# Side-chain preferences at an antibody interface with a DUF3775 protein

The target is a DUF3775 domain-containing protein from Chromatiaceae, and the sequence used here may represent a single domain. The site is mostly helical, with adjoining loops, and mixes many acidic side chains with arginines and hydrophobic residues.

Target sequence: MLHIRLEALCFIIAKAREFQAKEGVVIPESPENPSDDWAMQVLADHGNDYSVREIQDTLAEFNGRQRAELIALMWLGRGDYDIEEWEVAVDDALGDLSVRAAEYLLAHPMVSDYLEEGLIAHGYYCNE

Starting antibody Fv: VH: EVTLKESGPALVKPTQTLTLTCTFSGFSLSTEGVTLGWIRQPPGKALEWLANIHEKGYTSYNPSLKNRLTISKDTSKNQVVLTMTNMDPVDTATYYCARKKGRIFDVWGQGTMVTVSS VL: DIQMTQSPSSLSASVGDRVTITCLASEDIIFLLAWYQQKPGKAPKLLIYAADNLESGVPSRFSGSGSGTDYTLTISSLQPEDFATYYCQQAYRKPWTFGGGTKVEIK

Predicted starting complex, target first:
Amino acid sequence: MLHIRLEALCFIIAKAREFQAKEGVVIPESPENPSDDWAMQVLADHGNDYSVREIQDTLAEFNGRQRAELIALMWLGRGDYDIEEWEVAVDDALGDLSVRAAEYLLAHPMVSDYLEEGLIAHGYYCNE
Amino acid sequence: EVTLKESGPALVKPTQTLTLTCTFSGFSLSTEGVTLGWIRQPPGKALEWLANIHEKGYTSYNPSLKNRLTISKDTSKNQVVLTMTNMDPVDTATYYCARKKGRIFDVWGQGTMVTVSS
Amino acid sequence: DIQMTQSPSSLSASVGDRVTITCLASEDIIFLLAWYQQKPGKAPKLLIYAADNLESGVPSRFSGSGSGTDYTLTISSLQPEDFATYYCQQAYRKPWTFGGGTKVEIK
């Protein structure tokens, strides 16, 4: 069960995808070393990007559980956890990682795809 | 005063099944979010994560050993049990039980040495 | 699997020395690294999590740093109780993997 409104999740996914598209970054289908090529450059240079700021502002309104769920959605979509392990994934994301959720999530080049796949695993879909 | 203590055989013959028990005190497996795990270290080699069990019964295993491992719990006895089938001399190691906090292990047992030889 | 390469495998140092231990990950682990201390016959003890956060009760002479693939544990002034083996662990992606350890010995 997700404690984040579907509308907010879909907003975050859309903004992450817009950010990726604006930068013209080629995201490897299966990146062997994603942080060396993409995430390091993006995080260093784009703190004032409108899409990044909109994601940060949205996450600022989330409580710790909601931030942990967002991280767990990415892990679920990435295949780190099965849907039946949802509570384990949320528990693993609570605490210090959830405090740094925006920084952590935006370090992943495929975060929008992972979040979308995680949402689908929960049985939800974003409107186009 | 959280403690964990591993118990089991010190010597196992090849092909036998190893059963290790972790007995803990100072917390309960019924505590929300609690996870316990097993990690081993062969002599002179890196620590290797084996398996975790969550208080709600969810398990996860190192993919390289998944077909040989089973982790279970007995909440009333404050015990977690690891079973590893088809033991081989390369499985000789010190086996540790540990409590998981997030994705790291905050409290460890002292370990138990298991030797696999004829 | 993410490989963790620790260096050096051992070192000798005197009380009061500054000691630096390094841990190299085979891919970016985005600050999700822990350090552990283990003395012979004793349980491993968590020192640092998320690269640079000290676990409660750990002396301030211990510090962690690093980013990307390169991480460092520093002991600013080595004490007699610090002679031990130190391990790093990545917490980025299962399976959880550890460095091979660095043994800190009395010179």
């Amino acid at each position: 069960m997700l404690h984040i409104r579907l509308e907010a999740l879909c907003f975050i996914i859309a903004k992450a995808r817009e950010f990726q598209a604006k930068e013209g970054v080629v995201i490897p289908e299966s990146p062997e070393n994603p942080s060396d090529d993409w995430a390091m450059q993006v995080l260093a240079d784009h703190g004032n990007d409108y899409s990044v700021r909109e994601i940060q502002d949205t996450l600022a309104e989330f409580n710790g559980r909601q931030r942990a769920e967002l991280i767990a959605l990415m892990w679920l979509g990435r295949g780190d956890y099965d849907i039946e392990e949802w509570e384990v994934a949320v528990d693993d994301a609570l605490g210090d990682l959830s405090v740094r959720a925006a920084e952590y999530l935006l370090a992943h080049p495929m975060v929008s795809d992972y979040l979308e796949e995680g949402l689908i695993a929960h049985g939800y879909y974003c409107n186009e | 005063e959280v403690t964990l203590k591993e118990s089991g055989p010190a010597l196992v013959k090849p092909t036998q099944t190893l059963t290790l028990t972790c007995t803990f005190s100072g917390f309960s497996l019924s505590t929300e979010g609690v996870t316990l795990g097993w990690i081993r270290q062969p002599p002179g080699k890196a620590l290797e994560w084996l398996a975790n069990i969550h208080e709600k019964g969810y398990t996860s295993y190192n993919p390289s050993l998944k077909n040989r491992l089973t982790i279970s719990k007995d909440t009333s006895k404050n015990q977690v049990v690891l079973t590893m089938t088809n033991m081989d001399p390369v499985d000789t190691a010190t086996y540790y039980c540990a409590r998981k906090k997030g994705r790291i292990f905050d409290v460890w047992g002292q370990g138990t040495m298991v030797t696999v030889s004829s | 699997d993410i490989q963790m390469t620790q260096s050096p495998s051992s070192l000798s140092a005197s009380v009061g020395d500054r000691v630096t231990i390094t841990c190299l990950a085979s891919e970016d682990i985005i600050f999700l690294l822990a350090w552990y201390q283990q003395k012979p016959g004793k349980a491993p003890k968590l020192l640092i999590y998320a690269a640079d956060n000290l676990e409660s009760g750990v002396p301030s002479r211990f510090s962690g740093s690093g980013s990307g693939t390169d991480y460092t544990l520093t002991i600013s002034s080595l004490q007699p109780e610090d002679f031990a083996t130190y391990y790093c662990q990545q917490a980025y992606r299962k399976p959880w993997t550890f460095g091979g350890g660095t043994k800190v010995e009395i010179k």

Binder residues are marked HC (heavy chain) or LC (light chain), and unmarked residues belong to the target. Numbering is sequential along each chain. All structures and binding effects are computed rather than measured, and may be mistaken. Each candidate is made from, and compared with, the best design so far, called the reference.

## 1. HC Gly33→Ala/Arg103→Lys

With HC Gly33→Ala/Arg103→Lys, the antibody is predicted to bind much more weakly than the starting design. In the reference, HC Gly33 in CDR-H1 grazes Asp91, while HC Arg103 in CDR-H3 rests against Trp75 and Asp92 and hydrogen-bonds to Tyr81. Lysine keeps the charge but lacks the flat guanidinium group that may suit those contacts. The candidate yields no reliable pose, however, and neither substitution can be singled out.

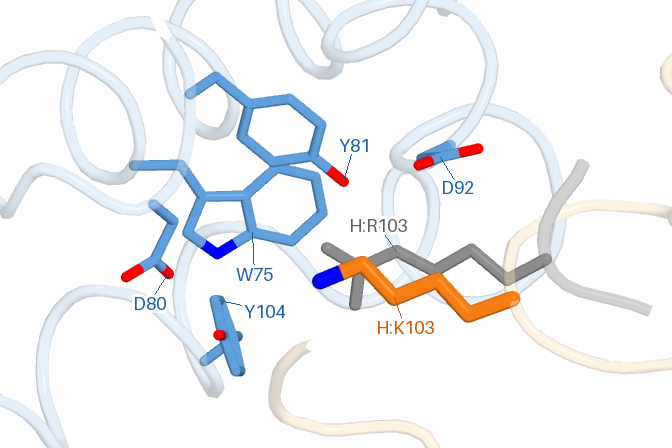
HC Arg103→Lys with Trp75, Tyr81 and Asp92, showing the old side chain in gray, the new in orange and target residues in blue. Only one of the repeated predictions is pictured each time, with dashes for its possible hydrogen bonds; the discussion ignores those that don't recur across predictions.

## 2. LC Leu32→Met

LC Leu32→Met, in CDR-L1, is predicted to tighten binding, and this candidate becomes the reference. Both side chains contact Leu97 and Tyr104. Since the partners are unchanged, the longer, more flexible methionine probably fits the same hydrophobic surface better.

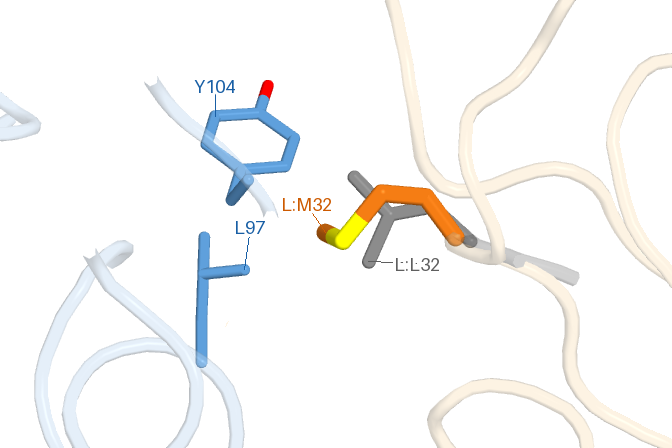
LC Leu32→Met beside Leu97 and Tyr104.

## 3. HC Thr59→Asn

The CDR-H2 candidate HC Thr59→Asn is predicted to bind more weakly. Neither side chain touches the target consistently, so direct contacts do not explain the result. The effect may be indirect: HC Glu32 gains a salt bridge to Arg65, but HC Tyr58 and HC Arg103 lose their hydrogen bonds to the Glu84 backbone and Tyr81, respectively.

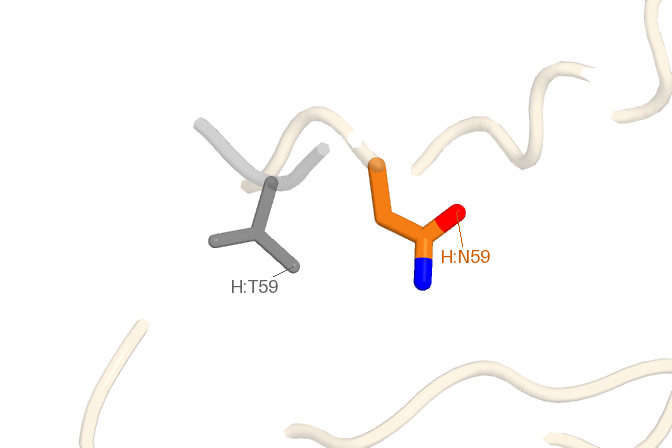
HC Thr59→Asn, with no target residue near enough to draw.

## 4. LC Ala50→Lys

Much weaker binding is predicted for LC Ala50→Lys in CDR-L2. The alanine backbone hydrogen-bonds to Arg100, whereas the lysine, in a different pose, pairs with Asp80 and lies near the like-charged Arg78. A long cationic side chain may be hard to accommodate beside Arg100 in the original orientation.

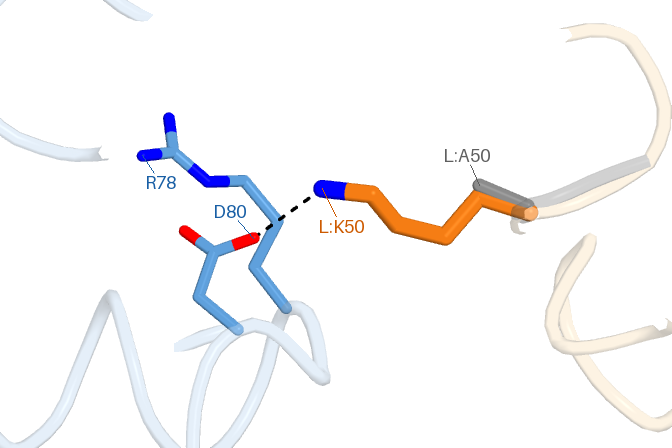
LC Ala50→Lys with Arg78 and Asp80, the old binder superimposed on the new pose.

## 5. LC Phe31→Glu

After LC Phe31→Glu in CDR-L1, the antibody is predicted to bind far more weakly. The phenylalanine lies against Leu97, Arg100, Glu103 and Tyr104. In a shifted pose, glutamate instead meets Asp37, another acid. Losing the ring's nonpolar contact is a likely cost, perhaps compounded by charge repulsion.

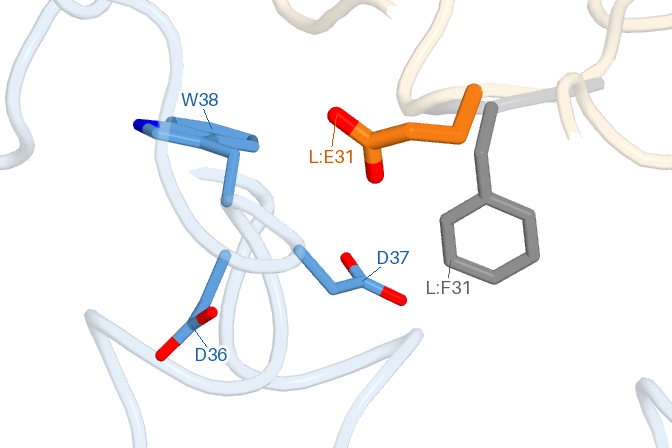
LC Phe31→Glu with Asp36, Asp37 and Trp38, the old binder superimposed on the new pose.

## 6. HC Tyr58→Gln/LC Phe31→Leu

Combining HC Tyr58→Gln/LC Phe31→Leu greatly weakens predicted binding. HC Tyr58, in CDR-H2, contacts Glu84 and Val88 and hydrogen-bonds to the Glu84 backbone. As the pose shifts, glutamine also bonds to the backbones of Glu87 and Val88, but LC Leu31 leaves the Tyr104 patch for Trp38. Hydrophobicity alone may be insufficient at LC 31, although the paired substitution leaves this uncertain.

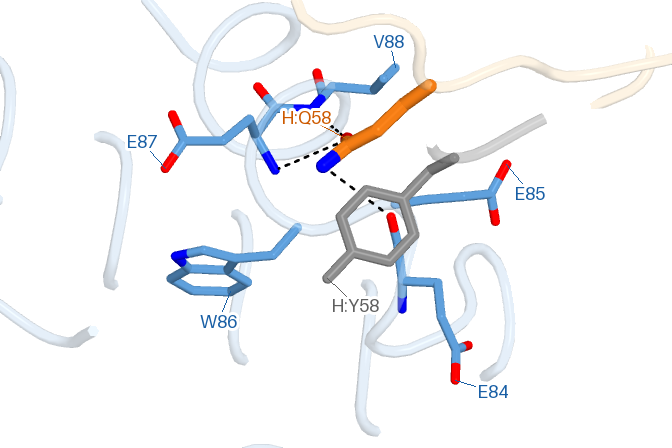
HC Tyr58→Gln along the target segment from Glu84 to Val88.

## 7. LC Phe31→Asp

The LC Phe31→Asp candidate is predicted to bind much more weakly. The short carboxylate keeps none of the ring's contacts, and the bond from the LC Ala50 backbone to Arg100 disappears. Any attraction to Arg100 apparently cannot replace the aromatic surface.

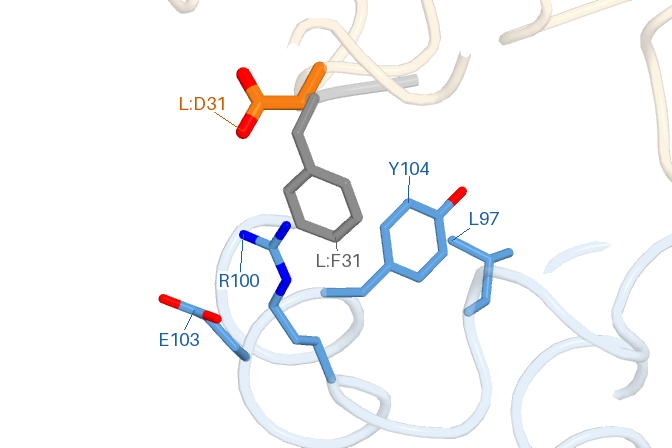
LC Phe31→Asp with Leu97, Arg100, Glu103 and Tyr104.

## 8. HC His54→Arg

Predicted binding falls sharply with HC His54→Arg in CDR-H2. Histidine touches Val88 and hydrogen-bonds to Asp91. Arginine forms salt bridges with Glu87 and Asp91, but it also approaches Arg65, the pose moves, and HC Tyr58 loses Glu84 and Val88. The longer side chain seems to gain its charge pairing at the expense of the surrounding fit.

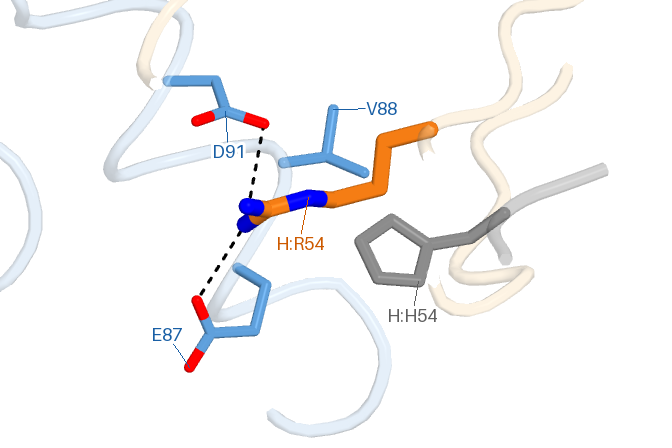
HC His54→Arg near Glu87, Val88 and Asp91.

## 9. HC Tyr58→Trp/LC Tyr49→Asp

HC Tyr58→Trp/LC Tyr49→Asp leaves predicted binding about the same, so the reference stands. Tryptophan gives up the hydrogen bond to the Glu84 backbone but covers Glu84, Glu85 and Val88. At framework position LC 49, aspartate keeps the tyrosine's contact with Asp96 despite their like charges. Both substitutions may be tolerated, or their effects may cancel.

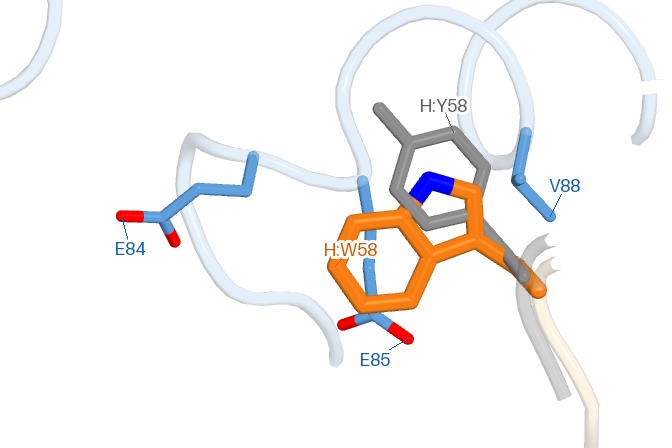
HC Tyr58→Trp beside Glu84, Glu85 and Val88.

## 10. LC Phe31→Gly

With LC Phe31→Gly, binding is predicted to be far weaker. Glycine makes no lasting contact, the pose shifts, and neighbouring LC Ile30 loses Ala107. Because no charge is introduced, the result suggests that the missing ring also explains much of the cost of the acidic substitutions, though added loop flexibility may contribute here.

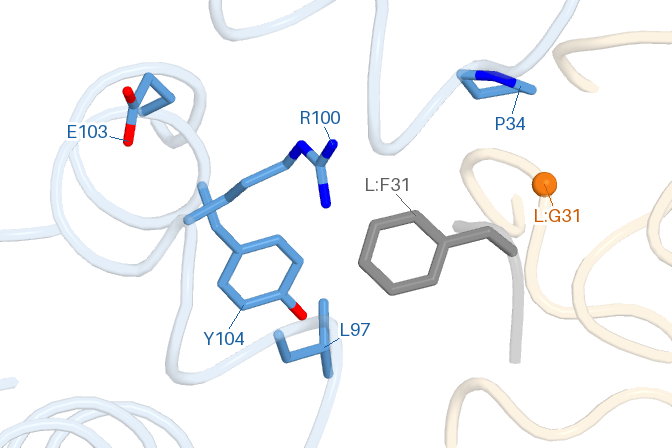
LC Phe31→Gly with Pro34, Leu97, Arg100, Glu103 and Tyr104.

## 11. HC Tyr58→Phe/LC Lys94→Arg

The candidate carrying HC Tyr58→Phe/LC Lys94→Arg is predicted to bind more tightly, and both substitutions join LC Met32 in the reference. Phenylalanine loses the hydrogen bond but stays against Glu84 and Val88. In CDR-L3, where lysine only brushes Tyr81, arginine lies against that ring, hydrogen-bonds to the Asp80 backbone and forms a salt bridge with Glu85. Its guanidinium group appears well suited to this acidic loop, but neither substitution is tested alone.

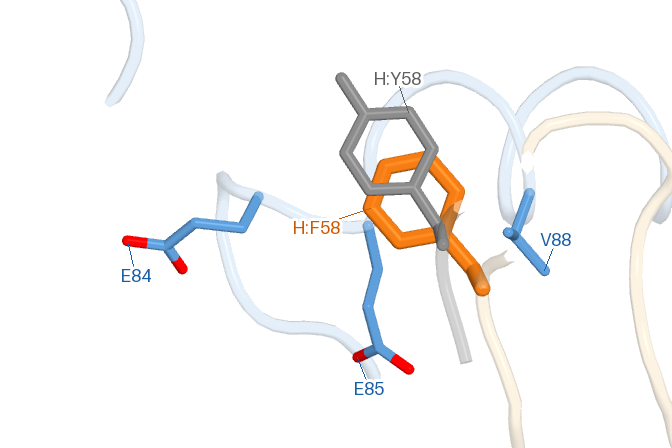
HC Tyr58→Phe beside Glu84, Glu85 and Val88.

## 12. LC Phe31→Glu/Tyr49→Arg

Against the updated reference, LC Phe31→Glu/Tyr49→Arg is predicted to weaken binding. Glutamate again loses the ring's contacts, while LC Arg49 turns the contact with Asp96 into a salt bridge. That pairing might explain why the decline is milder than in candidate 5, although the references also differ.

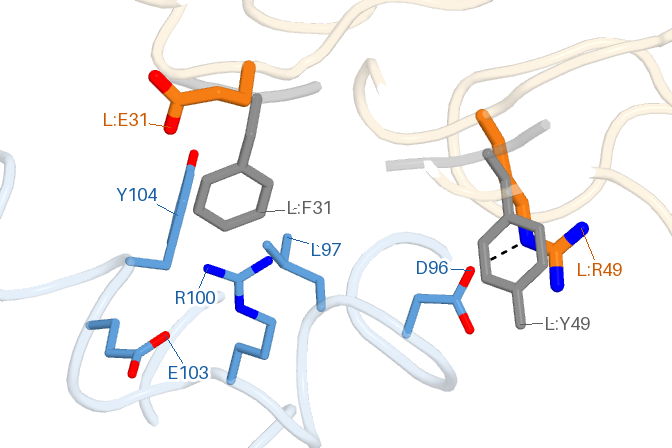
LC Phe31→Glu/Tyr49→Arg with Asp96, Leu97, Arg100, Glu103 and Tyr104.

## 13. LC Tyr49→His

The LC Tyr49→His candidate is predicted to bind about as tightly as the reference and is not adopted. Histidine rests against Asp96 as tyrosine does, suggesting that a smaller ring suffices at this position.

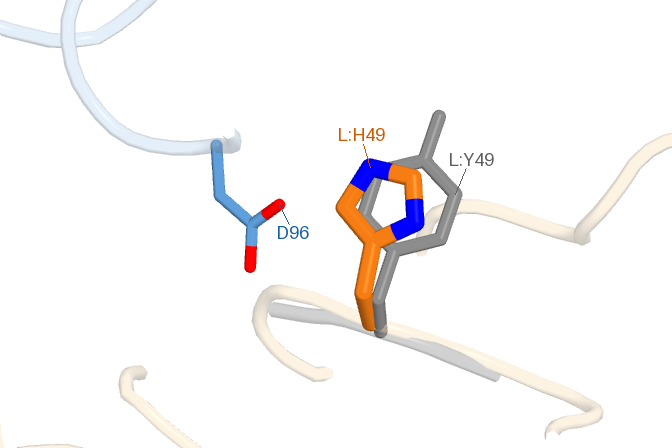
LC Tyr49→His next to Asp96.

## 14. LC Asp28→Arg/Ala50→Asn

Weaker binding is predicted for LC Asp28→Arg/Ala50→Asn. LC Asp28 in CDR-L1 contacts Ser35, whereas arginine, in a shifted pose, only skims Asp37 and Ala39. LC Asn50 exchanges the backbone hydrogen bond to Arg100 for glancing contact with Asp96, Leu97 and Arg100. Together with candidate 4, this hints that LC 50 is best kept small, though the arginine may share responsibility.

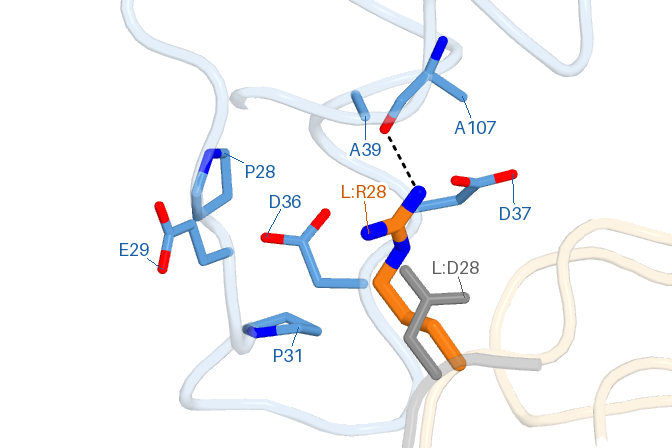
LC Asp28→Arg with nearby target residues including Asp36, Asp37 and Ala39.

## 15. HC His54→Arg/Gly102→Asn

With HC His54→Arg/Gly102→Asn, the antibody is predicted to bind far more weakly. HC Arg54 pairs with Asp91 but loses Val88. In CDR-H3, asparagine meets Gly95 where glycine lightly touches Asp91 and Asp92. The pose shifts, separating HC Arg103 from Tyr81 and HC Phe58 from Glu84. Since HC Arg54 is already costly alone in candidate 8, the asparagine's contribution is unclear.

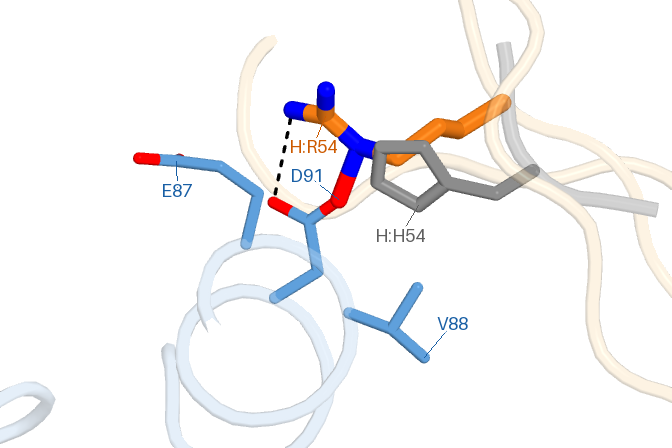
HC His54→Arg with Glu87, Val88 and Asp91.

## 16. LC Phe31→Tyr/Tyr92→Gln

Predicted binding is essentially unchanged by LC Phe31→Tyr/Tyr92→Gln, and the reference is retained. LC Tyr31 loses Leu97 but keeps Arg100, Glu103 and Tyr104, adding a hydrogen bond to the Tyr104 backbone. In CDR-L3, LC Tyr92 hydrogen-bonds to Arg78 and His108 and leans on Arg78 and Tyr104. Glutamine instead bonds to Tyr104 and, through its backbone, to Arg78. Keeping an aromatic ring at LC 31 plausibly preserves the fit.

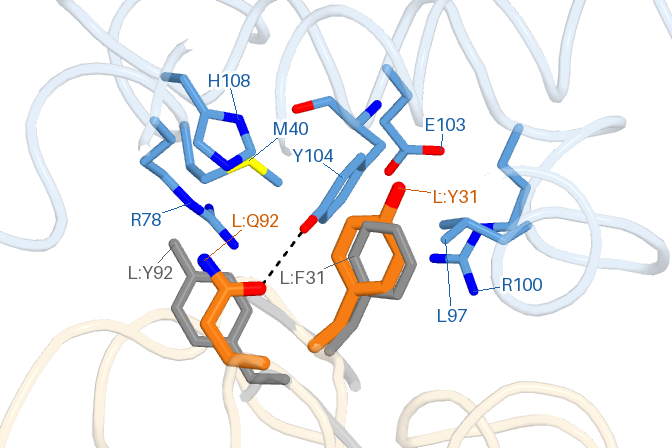
LC Phe31→Tyr/Tyr92→Gln with Arg78, Leu97, Arg100, Glu103, Tyr104 and His108.

## 17. LC Tyr49→Phe/Tyr92→Glu

The LC Tyr49→Phe/Tyr92→Glu candidate is predicted to bind more tightly and becomes the reference. Phenylalanine preserves the contact with Asp96. Glutamate keeps the partners of LC Tyr92, but now engages Arg78 through a salt bridge and a backbone hydrogen bond, and hydrogen-bonds to Tyr104 as well as His108. An acid plausibly helps here because Arg78 lies near the positive HC Arg103 and LC Arg93, although its effect is not separated from that of LC Phe49.

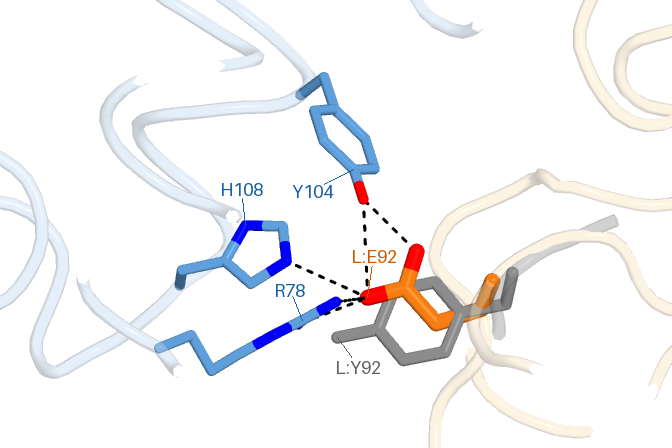
LC Tyr92→Glu among Arg78, Tyr104 and His108.

## The resulting design and the target's preferences

Candidate 17 is the best design overall and is predicted to bind far more tightly than the starting antibody. It carries HC Tyr58→Phe and LC Leu32→Met/Tyr49→Phe/Tyr92→Glu/Lys94→Arg.

Final sequence: VH: EVTLKESGPALVKPTQTLTLTCTFSGFSLSTEGVTLGWIRQPPGKALEWLANIHEKGFTSYNPSLKNRLTISKDTSKNQVVLTMTNMDPVDTATYYCARKKGRIFDVWGQGTMVTVSS VL: DIQMTQSPSSLSASVGDRVTITCLASEDIIFMLAWYQQKPGKAPKLLIFAADNLESGVPSRFSGSGSGTDYTLTISSLQPEDFATYYCQQAERRPWTFGGGTKVEIK

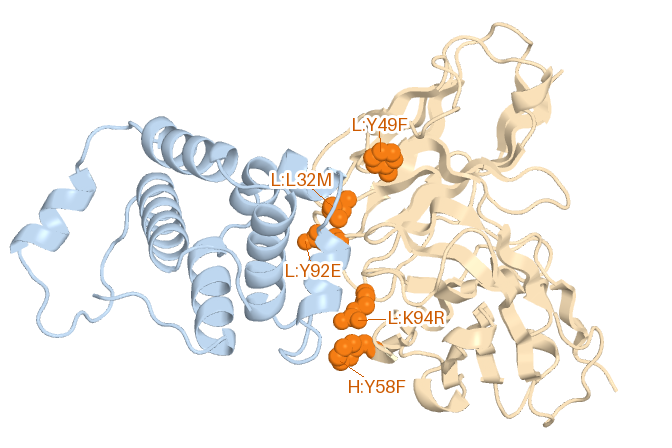
The final complex, with the target pale blue, the binder pale orange and side chains that differ from the start as orange spheres.

The predictions most consistently favor an aromatic ring at LC 31, flanked by LC Ile30 and a flexible methionine at LC 32, over the surface around Leu97 and Tyr104. In CDR-L3 they favor complementary charges, with glutamate at LC 92 facing Arg78 and arginine at LC 94 reaching Tyr81 and Glu85, though each is seen only alongside another substitution. LC 49 appears more permissive and is phenylalanine in the best design.

On the heavy chain, the favored arrangement has histidine at HC 54 beside Val88 and Asp91, and an aromatic ring at HC 58, apparently without need of a hydroxyl. It also retains HC Lys100 and HC Arg103 as cationic partners for Asp92.

The predictions argue against acids or glycine at LC 31, arginine at HC 54, asparagine at HC 59, and lysine, perhaps any larger side chain, at LC 50. New salt bridges appear worthwhile only when the pose and its aromatic contacts are preserved.